# Redesigning an antibody Fv against a YCII-related protein

The target is a YCII-related domain-containing protein from Pseudomonadota.

Target sequence: MSEVRARVRPSHRIWLREHPGHAINVVHGGPLLDTQGAMDGTLLVVQAAHIDDVHAFVAHDPYVQAGLFAELSVRTWEWTLGRGTS

Starting Fv, with each chain numbered sequentially: VH: QVQLQESGPGLVKPSETLSLTCTVSGSSGSYYFWHWVRQPPGKGLEGLGVITGFGLTYYNSALMSRVTISKDNSKSQVSLKMSSLTAADTAVYYCARRSSGSFTVVWGQGTTVTVSS VL: DIQMTQSPSSLSASLGDRVTISCSASQGINGFLNWYQQKPDGTVKLLIYYTDNLESGVPSRFSGSGSGTDYTLTISSLQPEDIATYYCQQNFNLPWTFGGGTKLEIK

Predicted starting complex, target first:
């Protein structure tokens, strides 16, 4: 299955940057790490007017389409610290 | 072991609404894509639509005015409703499921629906 | 919706023949293409996922290839149990869509 992940990764990286038809903006992204420092997931911070726009964005992630994520969750949060830094 | 079972009426009259359910056993909550697919006699497989793990629906554009897919997580059920039936809607109806963590698609056995007056 | 065009619609071949079935998408699908087998009894089984990966228990005489819009299923040496209808299916964009099917018969 790691071979499939490697073949899908270019599509996933494009999807993070170029998402025509999705009313969202990816603000931050990066791997989640286990206690050994190995990648075991991903975290995205996304701006959208409606949570359903985020749900649609997630459903079209090439990694999701390829069956590569055991779990998915989406939560609203309010960005209060670190805003407007330069 | 995951099993899908379609259920609903085998015979329905024209102009009525078809209502089918798909019940899953042997599975716990995760993100799933749930599909409904049909096959008219002697014809190919035709996807009707999907409901995603977060509840969004995507329908076959040729049928979208007549098709509704919903899910009830508390009952482990996914439902298909199709309005304004005609004889052309006679088919075997399947549900199918894929998790976000697997490329494997699990199919139900299918249920035959006949639309006849 | 992404349209999937499958050819031929029916095919008759002899035991031991190499059989090739083609599938074309209306846009690039980046390898997100599955192949299904439907036996005469109506049972649908996944054969190949993501272009060329064999599902567990599928005989090695089945193989897949392709990229972009054009994909192929090959049976290297046709066996009697391969009598079935074969469908391609894209899982690149929702809703996922099927090709029209290829009915395979043995002469």
């Amino acid at each position: 299955m790691s071979e499939v992940r490697a073949r899908v990764r270019p599509s996933h990286r494009i999807w993070l940057r170029e998402h025509p038809g999705h009313a969202i903006n990816v603000v931050h992204g990066g791997p989640l790490l286990d206690t050994q420092g190995a990648m075991d997931g991903t975290l995205l911070v996304v701006q959208a007017a409606h949570i359903d726009d985020v749900h649609a964005f997630v459903a079209h992630d090439p990694y999701v389409q390829a069956g590569l994520f055991a779990e998915l969750s989406v939560r609203t949060w309010e960005w209060t610290l670190g805003r407007g830094t330069s | 072991q995951v099993q899908l079972q379609e259920s609903g009426p085998g015979l329905v009259k024209p102009s009525e609404t078809l209502s089918l359910t798909c019940t899953v056993s042997g599975s716990s909550g995760s993100y799933y894509f749930w599909h409904w697919v049909r096959q008219p006699p002697g014809k190919g497989l035709e996807g009707l639509g999907v409901i995603t793990g977060f509840g969004l629906t995507y329908y076959n554009s040729a049928l979208m005015s007549r098709v509704t897919i919903s899910k009830d997580n508390s009952k482990s059920q996914v439902s298909l409703k199709m309005s304004s039936l005609t004889a052309a809607d006679t088919a075997v109806y399947y549900c199918a499921r894929r998790s976000s963590g697997s490329f494997t698609v699990v199919w139900g056995q299918g249920t035959t629906v006949t639309v006849s007056s | 919706d992404i349209q999937m065009t499958q050819s031929p619609s029916s095919l008759s071949a002899s035991l031991g023949d190499r059989v090739t079935i083609s599938c074309s998408a209306s846009q690039g699908i980046n390898g997100f293409l599955n192949w299904y087998q439907q036996k005469p009894d109506g049972t649908v089984k996944l054969l190949i996922y993501y272009t060329d990966n064999l599902e567990s228990g599928v005989p090695s005489r089945f193989s897949g290839s392709g990229s972009g819009t054009d994909y192929t299923l090959t049976i290297s040496s046709l066996q009697p149990e391969d009598i079935a209808t074969y469908y391609c299916q894209q899982n690149f964009n929702l809703p996922w869509t099927f090709g029209g099917g290829t009915k395979l018969e043995i002469k």

Every structure here, and every verdict on binding, is computed rather than measured.

## 1. Light-chain L94P

Light-chain Leu94, in CDR-L3, rests against the target's His60. How does L94P alter recognition?

Prediction: Recognition worsens sharply.

No reliable complex emerges. Proline restricts the backbone and may distort the loop, so leucine stays.

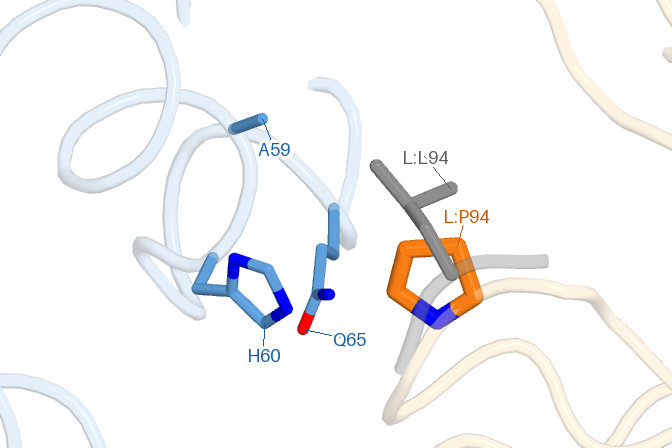
Light-chain L94P near target Ala59, His60 and Gln65, with the old side chain gray, the new one orange and target residues blue. In every panel, a dashed line is a polar contact in that particular model; some don't hold up in repeat predictions, and the text doesn't count them.

## 2. Light-chain F32Y

Light-chain Phe32, in CDR-L1, nestles among the target's Val8, Pro62, Gln65 and Ala66. Does F32Y make a better or worse binder?

Prediction: A far worse binder.

The model cannot place this variant convincingly. The added hydroxyl may not fit this largely nonpolar pocket, and phenylalanine remains.

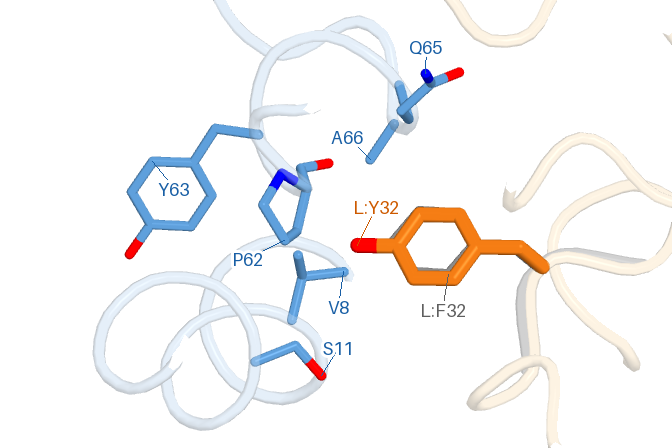
Light-chain F32Y, overlaid on the earlier pose, near target Val8, Pro62, Gln65 and Ala66.

## 3. Light-chain N91Y

Light-chain Asn91, in CDR-L3, hydrogen-bonds to the backbone of target Gln65. Does N91Y gain or lose affinity?

Prediction: It gains affinity and becomes the best design so far.

Tyrosine lies against Gln65, where its broad ring probably buries more surface. Neighbouring contacts shift too: heavy-chain Tyr31 reaches target Val64, while light-chain Leu94 loosens from His60.

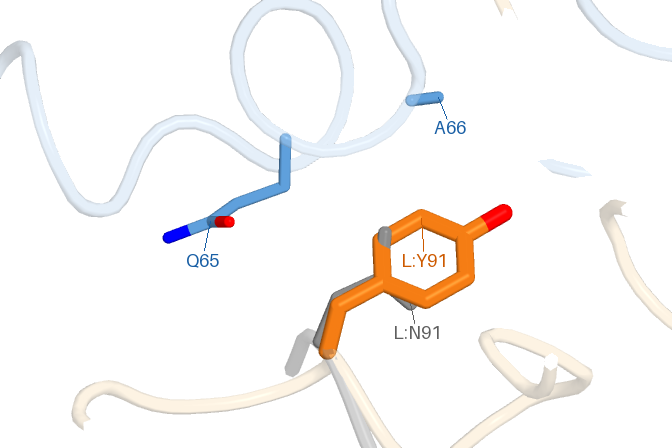
Light-chain N91Y beside target Gln65 and Ala66.

## 4. Heavy-chain Y31G

Heavy-chain Tyr31, in CDR-H1, covers the target's Val64 and Leu72. Is binding lost with Y31G?

Prediction: Yes, binding declines.

Glycine only grazes Leu72. Nearby binder residues pick up contacts, but apparently cannot replace the ring on this hydrophobic patch. Tyrosine stays.

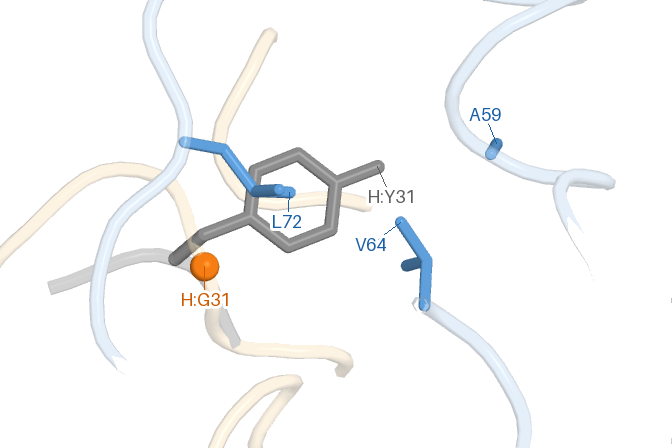
Heavy-chain Y31G near target Val64 and Leu72.

## 5. Heavy-chain R98K/F103S

In CDR-H3, Arg98 hydrogen-bonds to the backbone of target Gln65 and Ala66, while Phe103 touches Met1, Val4, Ala66 and Leu68. Does R98K/F103S weaken or strengthen the association?

Prediction: It does neither, and is not kept.

Lysine retains the Gln65 bond, while serine merely brushes Ala66. New contacts may compensate: heavy-chain Phe33 meets target Ala59, and the backbone of light-chain Phe92 bonds to Gln65.

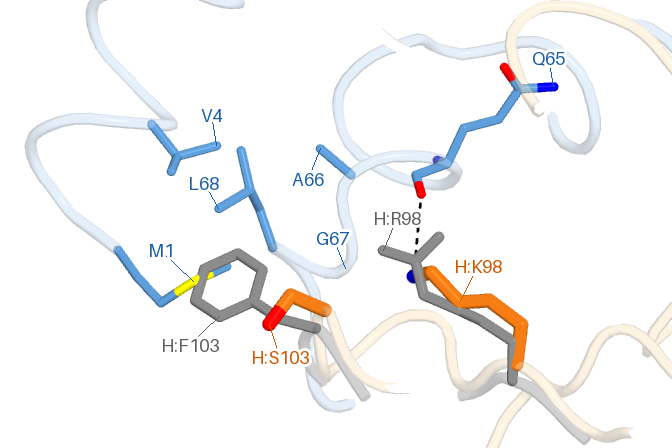
Heavy-chain R98K/F103S near target Met1, Val4, Gln65, Ala66 and Leu68.

## 6. Heavy-chain R98H/F103W

The starting point is again Arg98 on the target's backbone and Phe103 against its Met1, Val4, Ala66 and Leu68. Would R98H/F103W strengthen the grip?

Prediction: No, the grip weakens, and the pair is dropped.

Histidine keeps the Gln65 bond, and tryptophan settles on Ala66 and Gly67. The previous variant gives up similar contacts without a penalty, so tryptophan's bulk is a possible but unproven cause.

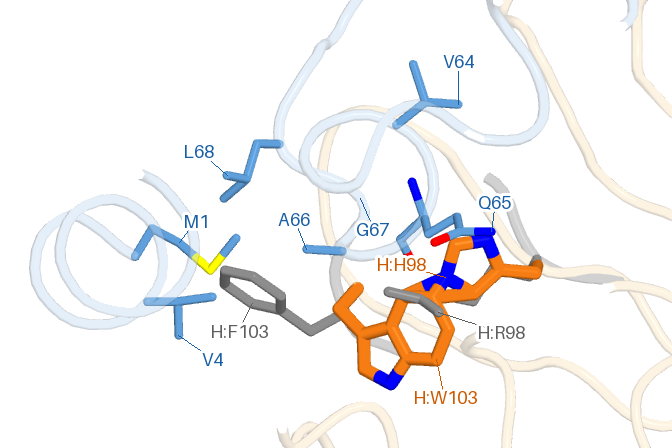
Heavy-chain R98H/F103W near target Gln65, Ala66, Gly67 and Leu68.

## 7. Heavy-chain L56Q/S100V

Heavy-chain Leu56, in CDR-H2, lies across the target's helical Asp52, His55 and Ala56. Ser100, in CDR-H3, hydrogen-bonds to the backbone of target Leu68 and Phe69. How does L56Q/S100V affect recognition?

Prediction: Recognition worsens, so neither change is kept.

Glutamine holds only His55. Valine keeps the backbone pairing and touches Val64, Phe69 and Leu72, but lacks serine's hydroxyl bond. Reduced helix coverage or that missing bond could be responsible.

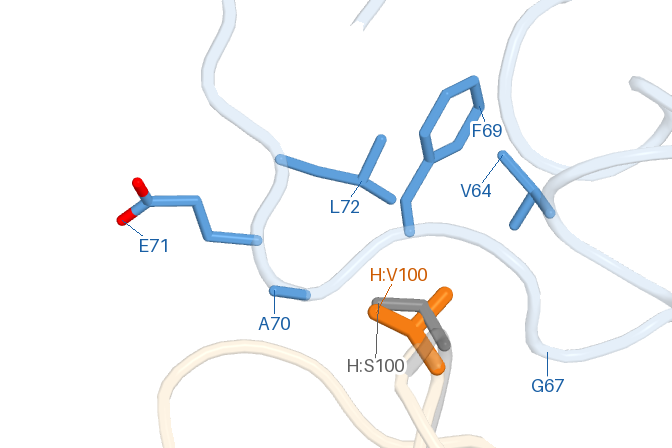
Heavy-chain S100V near target Val64, Phe69 and Leu72.

## 8. Heavy-chain F54T with light-chain D52Y

Heavy-chain Phe54, in CDR-H2, sits among the target's His55, Leu72, Ser73 and Val74. Light-chain Asp52, in CDR-L2, forms a salt bridge with target Arg7. Is F54T/D52Y a better or worse binder?

Prediction: A much worse binder, which is discarded.

No dependable pose is found. The variant removes both an aromatic anchor and a charge pair, and either loss might suffice.

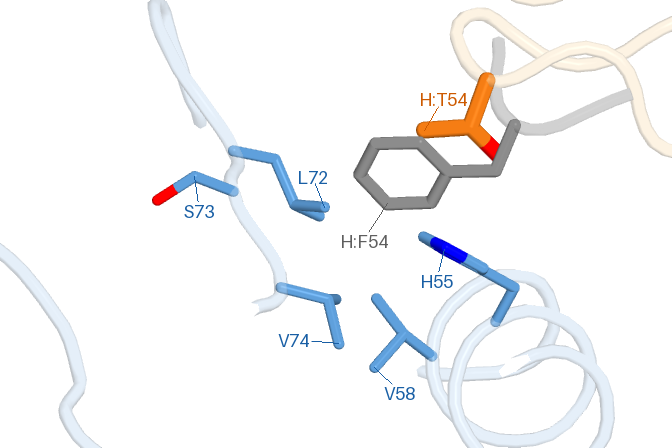
Heavy-chain F54T near target His55, Leu72, Ser73 and Val74.

## 9. Light-chain N30G/F92Y

Light-chain Asn30, in CDR-L1, hydrogen-bonds to target Ser11, while Phe92, in CDR-L3, skims Gln65. Does N30G/F92Y gain or lose affinity?

Prediction: Neither; affinity is about the same.

Glycine makes no lasting contact, and tyrosine stays as peripheral as phenylalanine, suggesting that both positions contribute little. The best design so far stands.

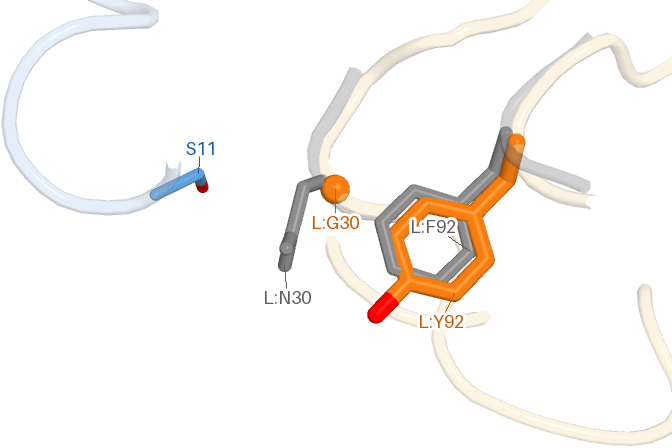
Light-chain N30G/F92Y, with target Ser11.

## 10. Heavy-chain S102P with light-chain L94F

Heavy-chain Ser102 pairs its backbone with target Gly67. Light-chain Leu94 now only brushes the target's Ala59, His60 and Gln65. Is binding lost with S102P/L94F?

Prediction: No, it is gained, and both changes carry forward.

Phenylalanine presses against Ala59 and His60, plausibly filling space that leucine leaves open. Proline gives up the Gly67 bond but may stiffen CDR-H3, where Ser100 gains a bond to the backbone of target Ala70. Their contributions cannot be separated.

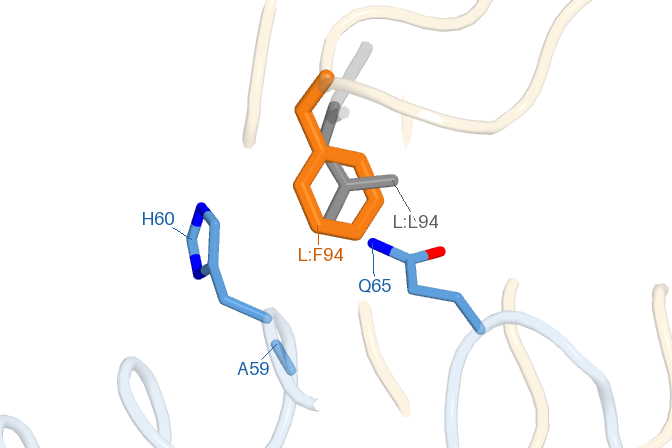
Light-chain L94F near target Ala59, His60 and Gln65.

## 11. Light-chain Y50I

Light-chain Tyr50, in CDR-L2, spans the target's helical Val4, Arg7 and Val8. Does Y50I weaken or strengthen the association?

Prediction: It weakens it.

Isoleucine touches Val4 and Ala66 but misses Arg7 and Val8. A flat ring probably covers this helix better than a short, branched side chain, and tyrosine stays.

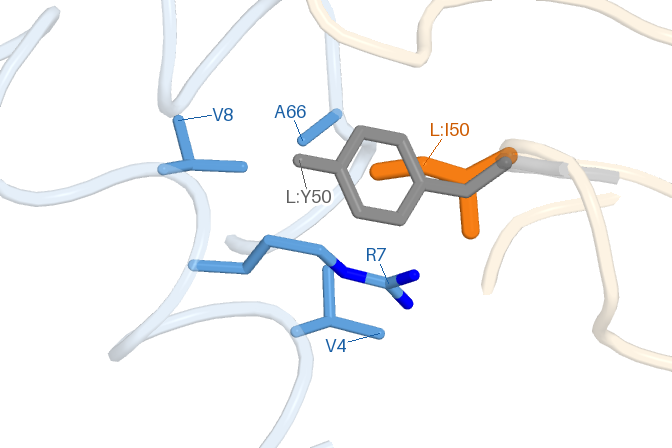
Light-chain Y50I near target Val4, Arg7, Val8 and Ala66.

## 12. Heavy-chain F54D/S100F

Heavy-chain Phe54 occupies the patch around target Leu72 and Val74, while Ser100 bonds to the backbone of target Phe69 and Ala70. Would F54D/S100F tighten the grip?

Prediction: No, it weakens greatly, and the pair is dropped.

The modelled complex is too uncertain to read. Aspartate would bring charge to a largely hydrophobic patch, and phenylalanine might crowd the target's loop.

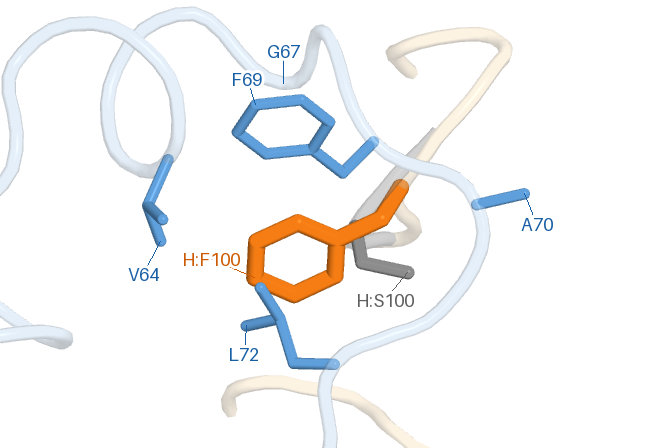
Heavy-chain S100F near target Phe69, Ala70 and Leu72.

## 13. Heavy-chain R98H/G101R

Heavy-chain Arg98 now bonds to the backbone of target Val64 and Gln65, and Gly101 pairs with the backbone of Phe69. How does R98H/G101R alter recognition?

Prediction: Recognition improves, giving a new best design so far.

Arg101 bonds backbone to backbone with Gly67 and lies along Phe69 and Ala70. His98 has no stable target contact, and Ser100 loses its bonds to Phe69 and Ala70. Meanwhile, heavy-chain Tyr31 regains target Val64, and Phe33 and Thr52 meet Ala59. Added packing seems to outweigh the lost bonds, though neither change is tested alone.

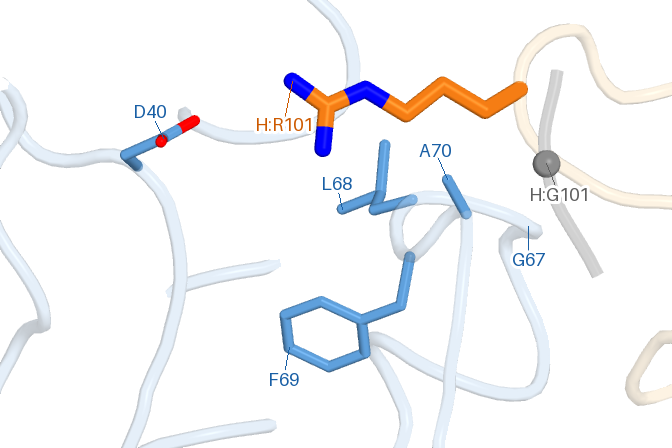
Heavy-chain G101R near target Gly67, Phe69 and Ala70.

## 14. Light-chain F94H

Light-chain Phe94 leans on the target's Ala59 and His60. Does F94H make a better or worse binder?

Prediction: A far worse binder.

No trustworthy pose remains. Histidine is smaller and more polar, which suggests that this spot needs nonpolar surface as well as a ring. Phenylalanine stays.

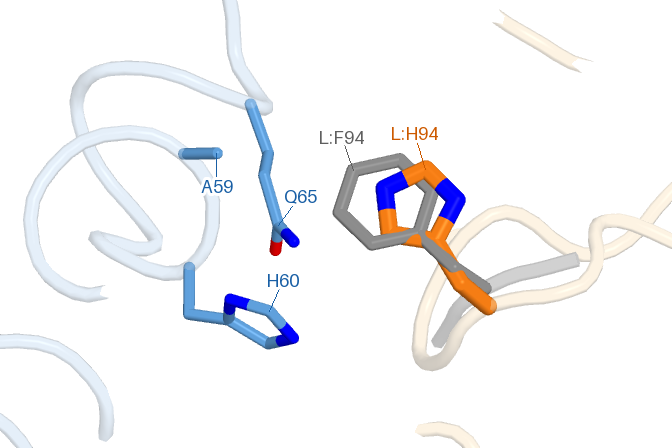
Light-chain F94H, overlaid on the earlier pose, near target Ala59, His60 and Gln65.

## 15. Heavy-chain F54N/L56Y

Heavy-chain Phe54 contacts the target's His55, Val58, Leu72, Ser73 and Val74, with Leu56 alongside on its Asp52, His55 and Ala56. Does F54N/L56Y gain or lose affinity?

Prediction: It loses a great deal, and is set aside.

The model finds no convincing placement. Every variant replacing Phe54 with a smaller, polar residue fares this way, which implicates the ring, although each carries a second change.

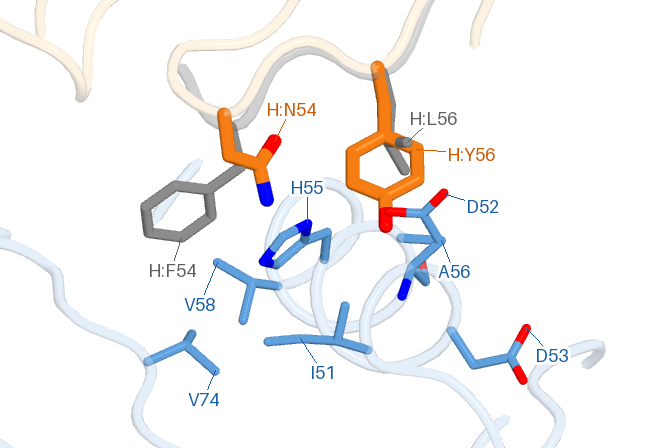
Heavy-chain F54N/L56Y, overlaid on the earlier pose, near target Asp52, His55, Ala56, Val58 and Val74.

## What this target wants

The best design overall is variant 13, combining heavy-chain R98H/G101R/S102P with light-chain N91Y/L94F. It is predicted to bind far better than the starting Fv, with a confidently modelled interface.

Final sequence: VH: QVQLQESGPGLVKPSETLSLTCTVSGSSGSYYFWHWVRQPPGKGLEGLGVITGFGLTYYNSALMSRVTISKDNSKSQVSLKMSSLTAADTAVYYCARHSSRPFTVVWGQGTTVTVSS VL: DIQMTQSPSSLSASLGDRVTISCSASQGINGFLNWYQQKPDGTVKLLIYYTDNLESGVPSRFSGSGSGTDYTLTISSLQPEDIATYYCQQYFNFPWTFGGGTKLEIK

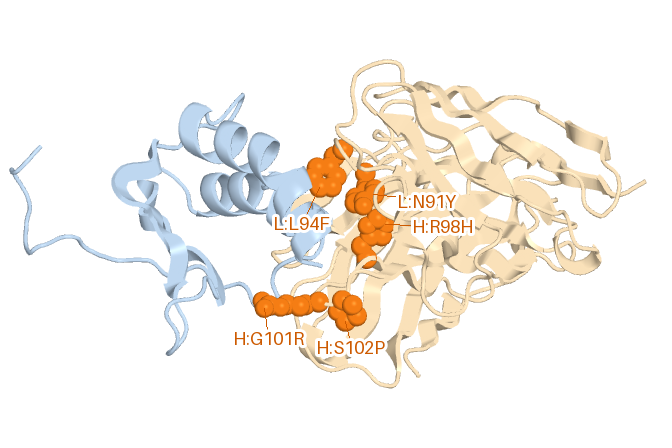
The final complex, with the target pale blue, the binder pale orange and the changed side chains as orange spheres.

The predictions favor broad aromatic coverage. On the light chain, that means Phe32 in the pocket by target Val8 and Pro62, Tyr50 along Val4, Arg7 and Val8, Tyr91 against Gln65, and Phe94 on Ala59 and His60. On the heavy chain, it means Tyr31 over target Val64 and Leu72, and probably Phe54 between His55 and Val74.

Evidence from paired changes is less certain. It supports keeping heavy-chain Leu56 on the target's helix, a small Ser100, and the salt bridge from light-chain Asp52 to target Arg7. It also favors heavy-chain Arg101 along the target's Gly67–Ala70 loop, accompanied by His98 and Pro102. Individual hydrogen bonds often appear expendable.

The predictions argue against tyrosine at light-chain 32, proline or histidine at light-chain 94, and shrinking the rings at light-chain 50 or heavy-chain 31 and 54.